Mutating a minibinder against UPF0250 protein SD28_04840

The target is the Francisellaceae UPF0250 protein SD28_04840, or possibly one domain of it: MSEQEQKETFFEFPCQFPIKIMANPQKETVEFILGVFEKYVPNHEKIDFKTKESKTGKYISITAIFEADSKEQLDNIYKEISAYPEVHMVL

The starting binder is: GVLFEVTMDFEDLNQAEAAKEVVELLKSLGYNENAELLEENVEEYEEEIGELRLLRFLQRLDDGARLTVLAKKKDGNRIRAIVTIEQ

Computed backbone of the complex, before any changes:
Amino acid sequence: MSEQEQKETFFEFPCQFPIKIMANPQKETVEFILGVFEKYVPNHEKIDFKTKESKTGKYISITAIFEADSKEQLDNIYKEISAYPEVHMVL
Amino acid sequence: GVLFEVTMDFEDLNQAEAAKEVVELLKSLGYNENAELLEENVEEYEEEIGELRLLRFLQRLDDGARLTVLAKKKDGNRIRAIVTIEQ
């Protein structure tokens, strides 16, 4: 089984998919994150974003649960958010 | 391209125990800060979301490479984790 095929068998779409982002607490960073969901999720306005401080207080945590439609959609969201300098982790 | 990849298969471990093994692997590769973030956030994430059937972790490294951890709980309490570093 190829490397790609192993990773693809992990997913069943559509599904409710949770994404948690740990980032610096700047307003511009939050706006960037929301913009990524706007770009890739058709009904992004209906996503309930929950924000809280990290346990250490140095970061914010943004959690979104949404209906994911494909692995490509998820890959695009993860890659763009994780590439942003103020983002430390995407779960 | 892929610079490093390993597949880990765990039997008879719960999710916290399997995450600890992945954390130890990341530490052994020199990614101590990444490992600490993963450990902290997996615990908190499970509290927020409940039982995780799929864990996906992605982080950009200082040199521009991507670190990905993909772990899935399979039937029979087995967990498969794939840890990847790519440019």
């Amino acid at each position: 089984m190829s490397e790609q095929e192993q990773k693809e068998t992990f997913f069943e779409f559509p599904c409710q998919f949770p994404i948690k982002i740990m980032a610096n607490p700047q307003k511009e960073t939050v706006e960037f994150i929301l913009g990524v969901f706007e770009k890739y999720v058709p009904n992004h306005e209906k996503i309930d974003f929950k924000t809280k401080e990290s346990k250490t207080g140095k970061y914010i945590s943004i959690t979104a649960i949404f209906e994911a439609d494909s692995k490509e959609q998820l890959d695009n969201i993860y890659k763009e958010i994780s590439a942003y300098p103020e983002v430390h982790m995407v779960l | 391209g892929v610079l490093f990849e390993v597949t880990m298969d765990f039997e008879d471990l719960n999710q916290a125990e399997a995450a600890k093994e992945v954390v130890e692997l990341l530490k052994s590769l020199g990614y101590n800060e990444n490992a600490e973030l993963l450990e902290e956030n997996v615990e908190e994430y499970e509290e927020e979301i409940g039982e995780l059937r799929l864990l996906r972790f992605l982080q950009r490294l200082d040199d521009g490479a991507r670190l990905t951890v993909l772990a899935k709980k399979k039937d029979g309490n087995r967990i498969r984790a794939i840890v990847t570093i790519e440019q």

All structures and changes in binding described here are computed predictions, not laboratory measurements.

The first mutant of the binder is L37→F + L38→K, both in helix 2. L37 rests against target M89, while L38 only grazes target M89 and L91. The predicted result is a loss of binding, so the start remains the working design. The mutant cannot be placed reliably on the target, and either the added bulk or the charge near these nonpolar residues could be responsible.

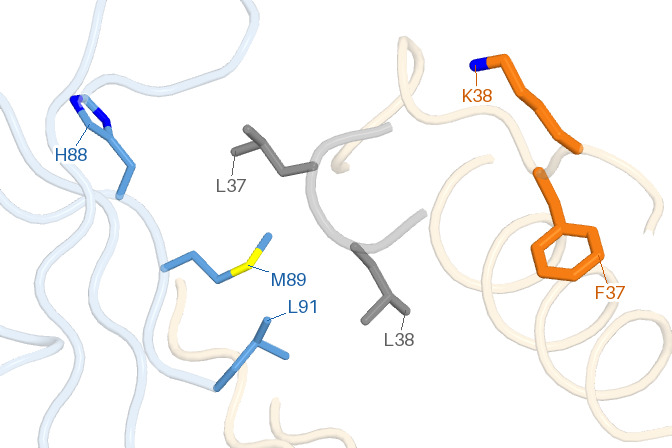
L37→F + L38→K overlaid on the working design's pose near target H88, M89 and L91, with old side chains gray, new ones orange and target residues blue. Dashes in these pictures mark polar contacts in a single prediction; only those that persist from model to model count as bonds in the text.

L58→V changes a strand 2 residue that lies against target Y78 and S82 and shares a backbone hydrogen bond with target V90. Predicted affinity decreases, and no dependable pose emerges. Valine has the same backbone groups, so its shorter reach may be the problem.

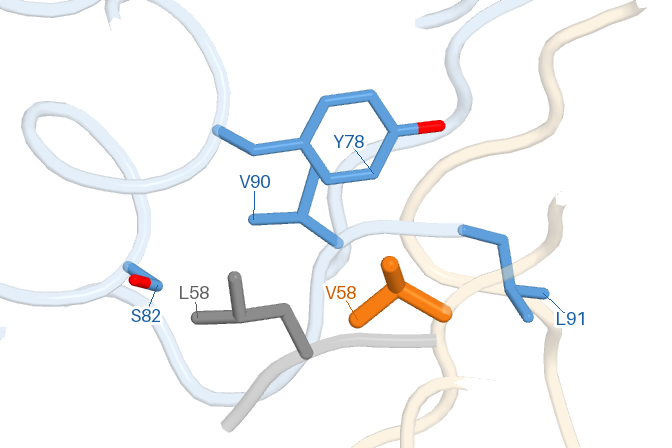
L58→V overlaid on the working design's pose near target Y78, S82 and V90.

R60→S shortens a strand 2 residue that lightly brushes target S82 through P85. Modelled binding is diminished, and the binder's placement is uncertain. Such faint starting contacts do not explain the loss.

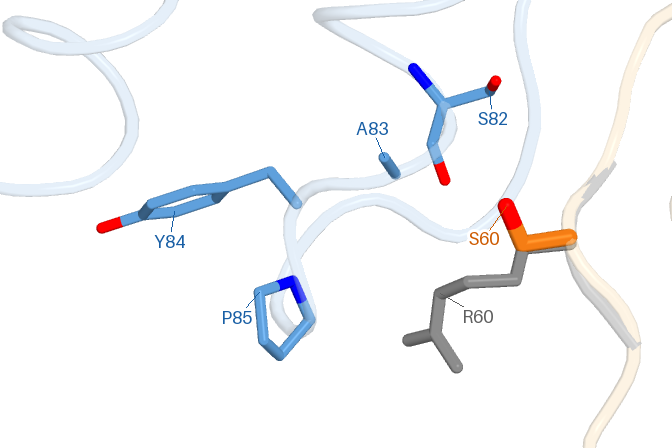
R60→S overlaid on the working design's pose near target S82 through P85.

L38→V + R56→Y alters the leucine near target M89 and a strand 2 arginine that touches target Y78 and forms a salt bridge with target D75. This mutant is expected to bind less well than the working design. It has no reliable pose. Removing the salt bridge is a plausible cause, though neither mutation is tested alone.

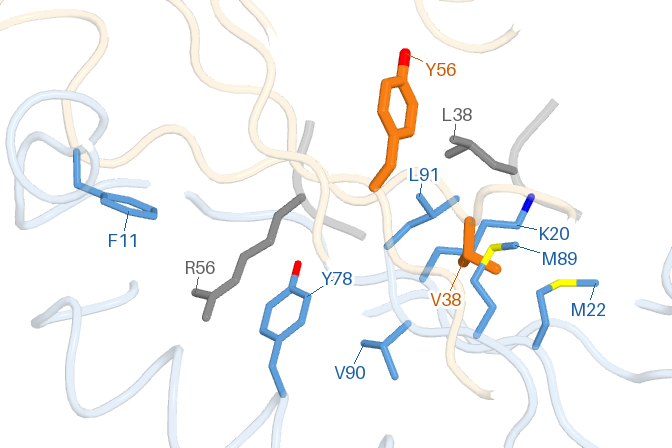
L38→V + R56→Y overlaid on the working design's pose near target Y78, M89 and L91.

E5→Y + L38→V pairs the same valine with a change in strand 1, where E5 forms a salt bridge with target K7 but sits near the like charge of target E3. The prediction is a loss of binding, without a trustworthy pose. The cause could be the missing charge pair or the valine shared with the previous mutant.

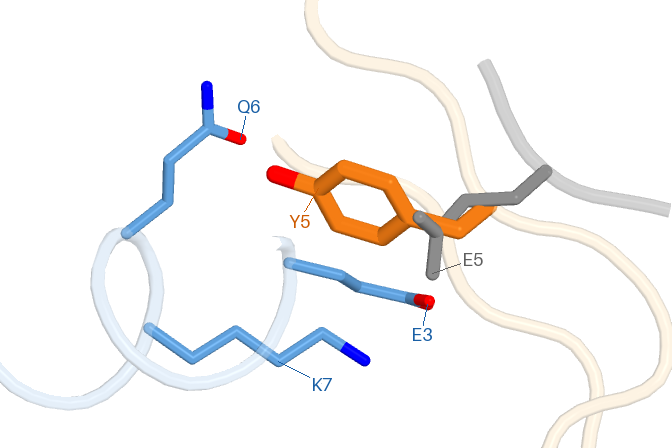
E5→Y overlaid on the working design's pose near target E3, Q6 and K7.

Q59→T replaces a strand 2 glutamine that leans on target H88 and hydrogen-bonds to its backbone. Computed affinity falls. The complex is poorly defined, but threonine may be too short to make that bond.

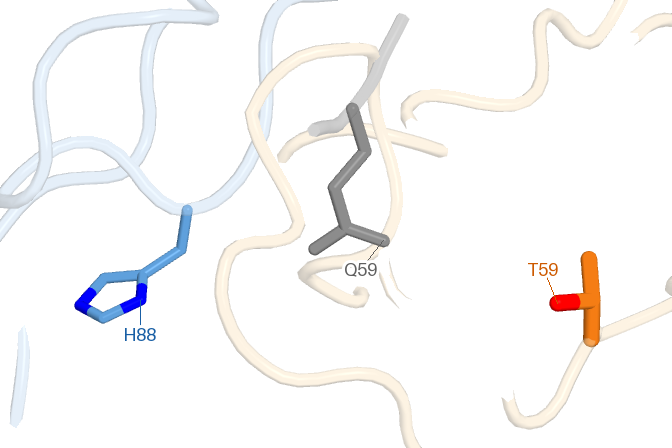
Q59→T overlaid on the working design's pose near target H88.

A71→F + I82→M spans strands 3 and 4. A71 just reaches target F10, and I82 sits against target K7 and F10. Predicted binding is diminished, and no clear pose results. The pair may disturb the fit around target F10, though their separate effects are unknown.

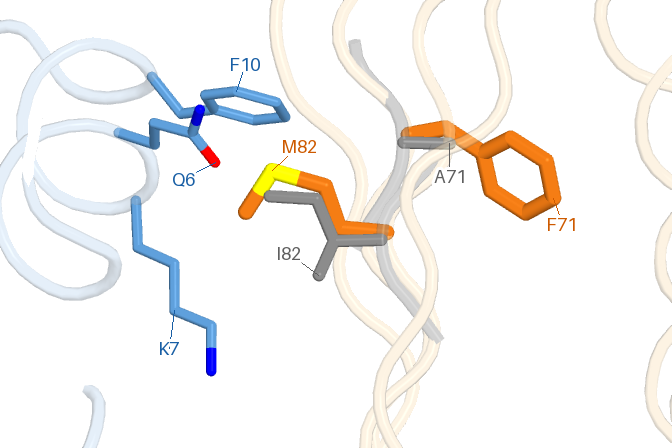
A71→F + I82→M overlaid on the working design's pose near target K7 and F10.

K72→L replaces a strand 3 lysine that hydrogen-bonds to the backbone of target T9 and F10. Binding is expected to fall short of the working design, which is still the starting sequence. The placement is unreliable, but a likely factor is that leucine's side chain cannot donate hydrogen bonds.

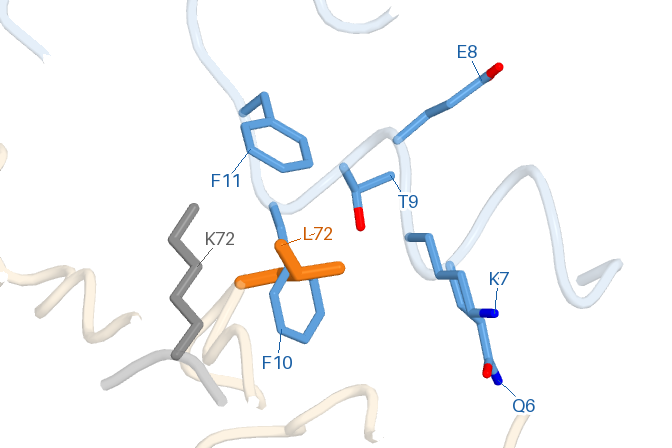
K72→L overlaid on the working design's pose near target Q6 through F11.

N41→A changes a helix 2 residue nestled against target M22 and M89. The prediction is a large gain in binding, and this mutant becomes the working design. Alanine keeps both methionine contacts. Nearby, binder L38 now meets target M89, and binder E40 touches target S54 and hydrogen-bonds to the backbone of target K55. Some contacts lapse, including the hydrogen bond from binder Y45 to target P18. Burying a polar amide against methionines is costly, so a small, nonpolar, helix-favoring residue probably seats the helix better.

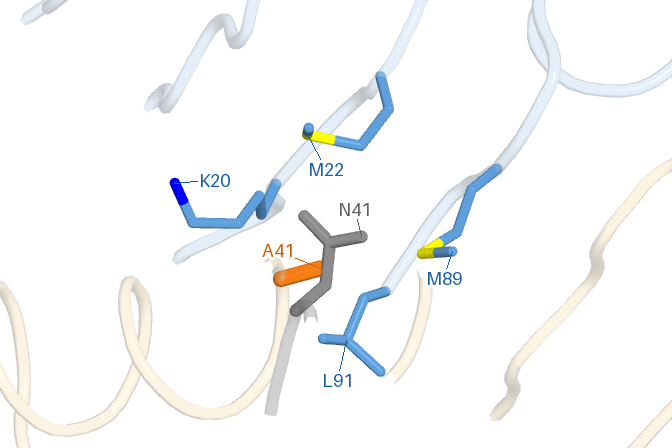
N41→A with target K20, M22, M89 and L91.

E43→D shortens a helix 2 residue in marginal contact with target K55. Predicted affinity is roughly maintained, and the mutation is not kept. Aspartate makes no lasting target contact, suggesting that this position contributes little here.

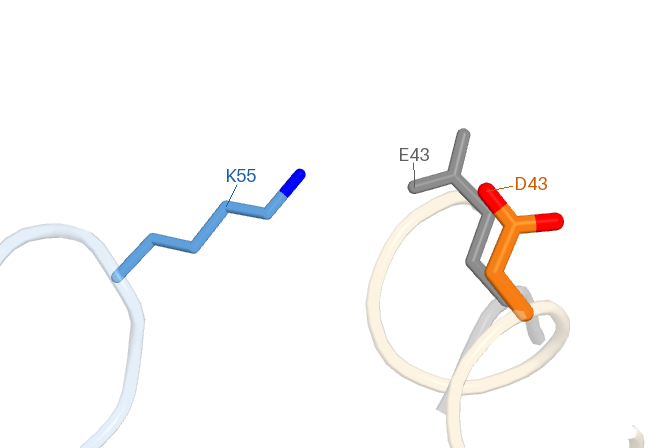
E43→D with target K55.

E21→A + L55→D combines a helix 1 position that has no stable target contact with a loop leucine now lying against target F11 and F17. Modelled binding is enhanced, and both mutations join the working design. A21 still makes no stable contact, D55 touches the same phenylalanines, and binder Y45 loses target L91. These contacts do not explain the gain, and neither mutation can be credited alone.

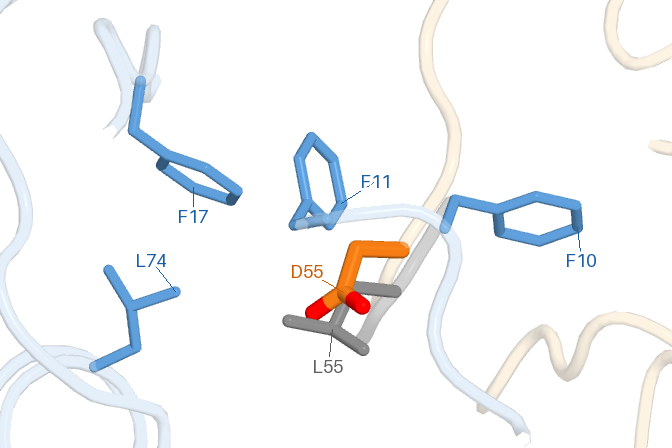
L55→D with target F10, F11, F17 and L74.

K73→R changes a strand 3 residue that pairs with the backbone of target E8 and rests on target F10. The mutant is expected to bind about as well as the working design, so K73 stays. Arginine retains both interactions, as might be expected of another long, positive side chain, and binder R60 gains contact with target H88.

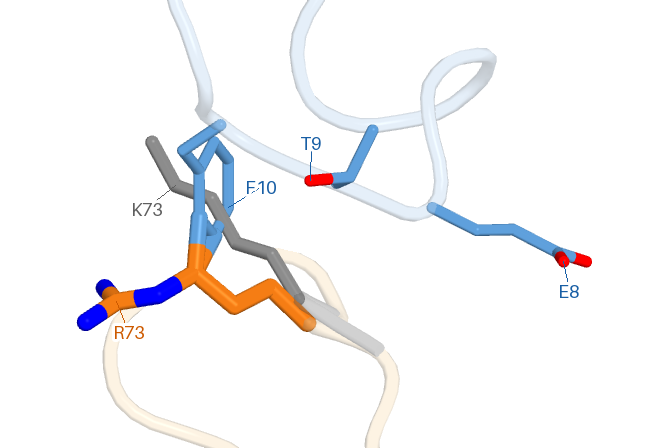
K73→R with target E8, T9 and F10.

K73→T puts a short, uncharged residue in the same spot beside target E8 and F10. The prediction is essentially no change in binding, and lysine again stays. Threonine keeps the backbone bond and touches both residues. Since lysine, arginine and threonine fare alike, the backbone probably matters more here than the side chain.

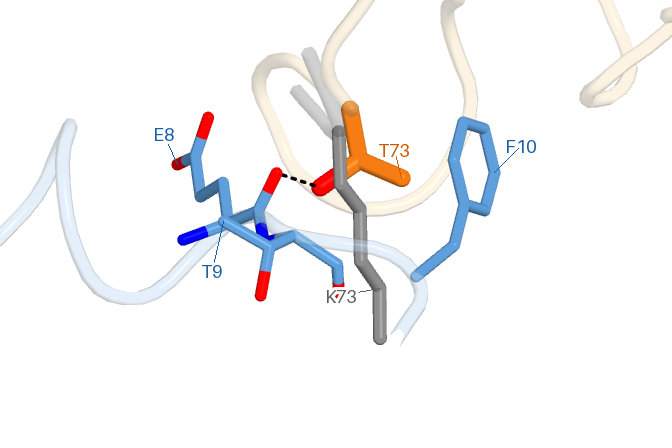
K73→T with target E8, T9 and F10.

R53→I replaces a loop arginine that touches target F11 and hydrogen-bonds to the backbone of target Q16. Predicted affinity increases, and the mutation is carried forward. Isoleucine gives up that bond but lies against both target F10 and F11. Binder A71 also settles onto target F10, and binder K72 gains a salt bridge with target E8. A branched hydrocarbon seems to suit these aromatic rings better than a flexible, charged chain.

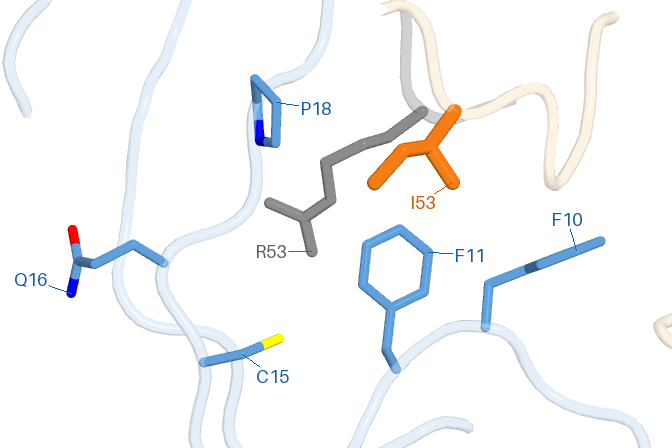
R53→I with target F10, F11 and Q16.

I53→N swaps that isoleucine on target F10 and F11 for a polar residue of similar size. Computed binding is diminished, so I53 stays. Asparagine holds target F11 but loses F10, and binder D55 parts from target F11. This supports the idea that nonpolar contact with both rings, which neither arginine nor asparagine provides, is what helps.

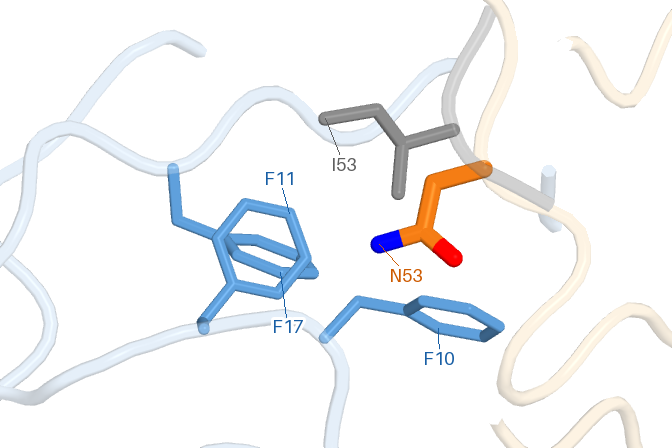
I53→N with target F10, F11 and F17.

A71→F, now alone, enlarges the strand 3 alanine resting on target F10. Binding is expected to roughly equal that of the working design, which keeps alanine. The new ring only skims target E8 and F10, and contacts along binder helix 2 shuffle, so the bulk appears to add nothing. This casts some suspicion on I82→M in the earlier pair, although the surrounding sequence has since changed.

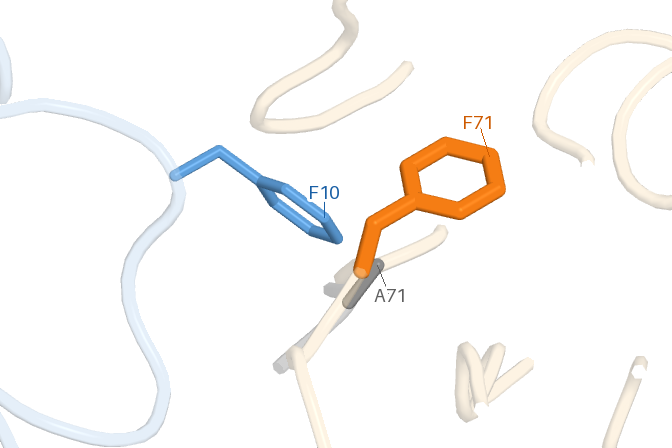
A71→F with target F10.

D55→L + F57→M restores the loop leucine where aspartate touches target F11, and replaces a strand 2 ring lying across target M89 and L91. The prediction is a loss of binding, and neither mutation is kept. L55 contacts target F11 and F17, while M57 retains only target L91. Binder I53 loses target F10, and binder K73 loses its backbone bond to target E8. The missing ring may loosen the fit, but leucine could also contribute, since the earlier pair that removed it improved predicted binding.

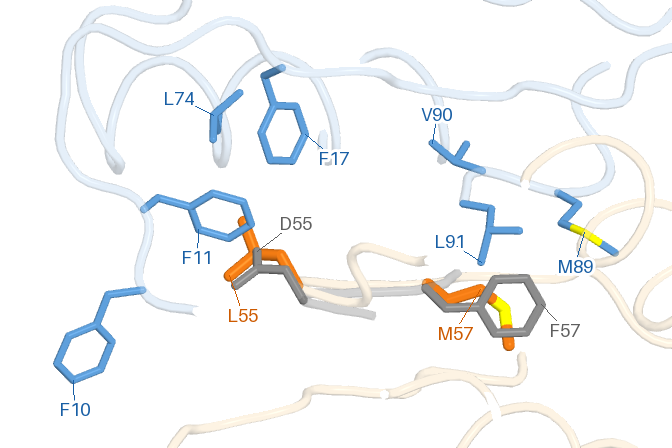
D55→L + F57→M with target F11, F17, M89 and L91.

The best design overall carries E21→A + N41→A + R53→I + L55→D. It has a confidently modelled interface and is predicted to bind far better than the start.

Its sequence is: GVLFEVTMDFEDLNQAEAAKAVVELLKSLGYNENAELLEEAVEEYEEEIGELILDRFLQRLDDGARLTVLAKKKDGNRIRAIVTIEQ

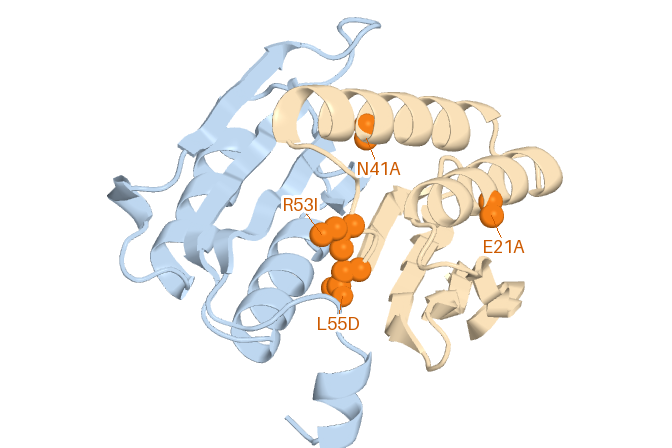
The final complex, with the target pale blue, the binder pale orange and side chains that differ from the start as orange spheres.

Against this target, the predictions favor a binder that covers two nonpolar patches. On target M22, M89 and L91, they most clearly favor a small nonpolar residue at binder position 41, accompanied by L37, L38 and F57. On target F10 and F11, they favor a branched hydrophobic residue at binder position 53 over a polar or charged one. Binder A21 and D55 are supported only as a pair.

Around these patches, the favored design pairs backbones through binder L58, R60 and K73 with target V90, H88 and E8, respectively. It also matches charges: binder E44 and E48 face target K20 and K52, binder R56 faces target D75, and binder K72 and K74 face target E8, though most of these pairings are not tested individually. Binder positions 43, 71 and 73 tolerate the single mutations tried. Judging from the starting design, the predictions advise against shortening binder L58, Q59 or R60, or replacing K72 with a nonpolar side chain.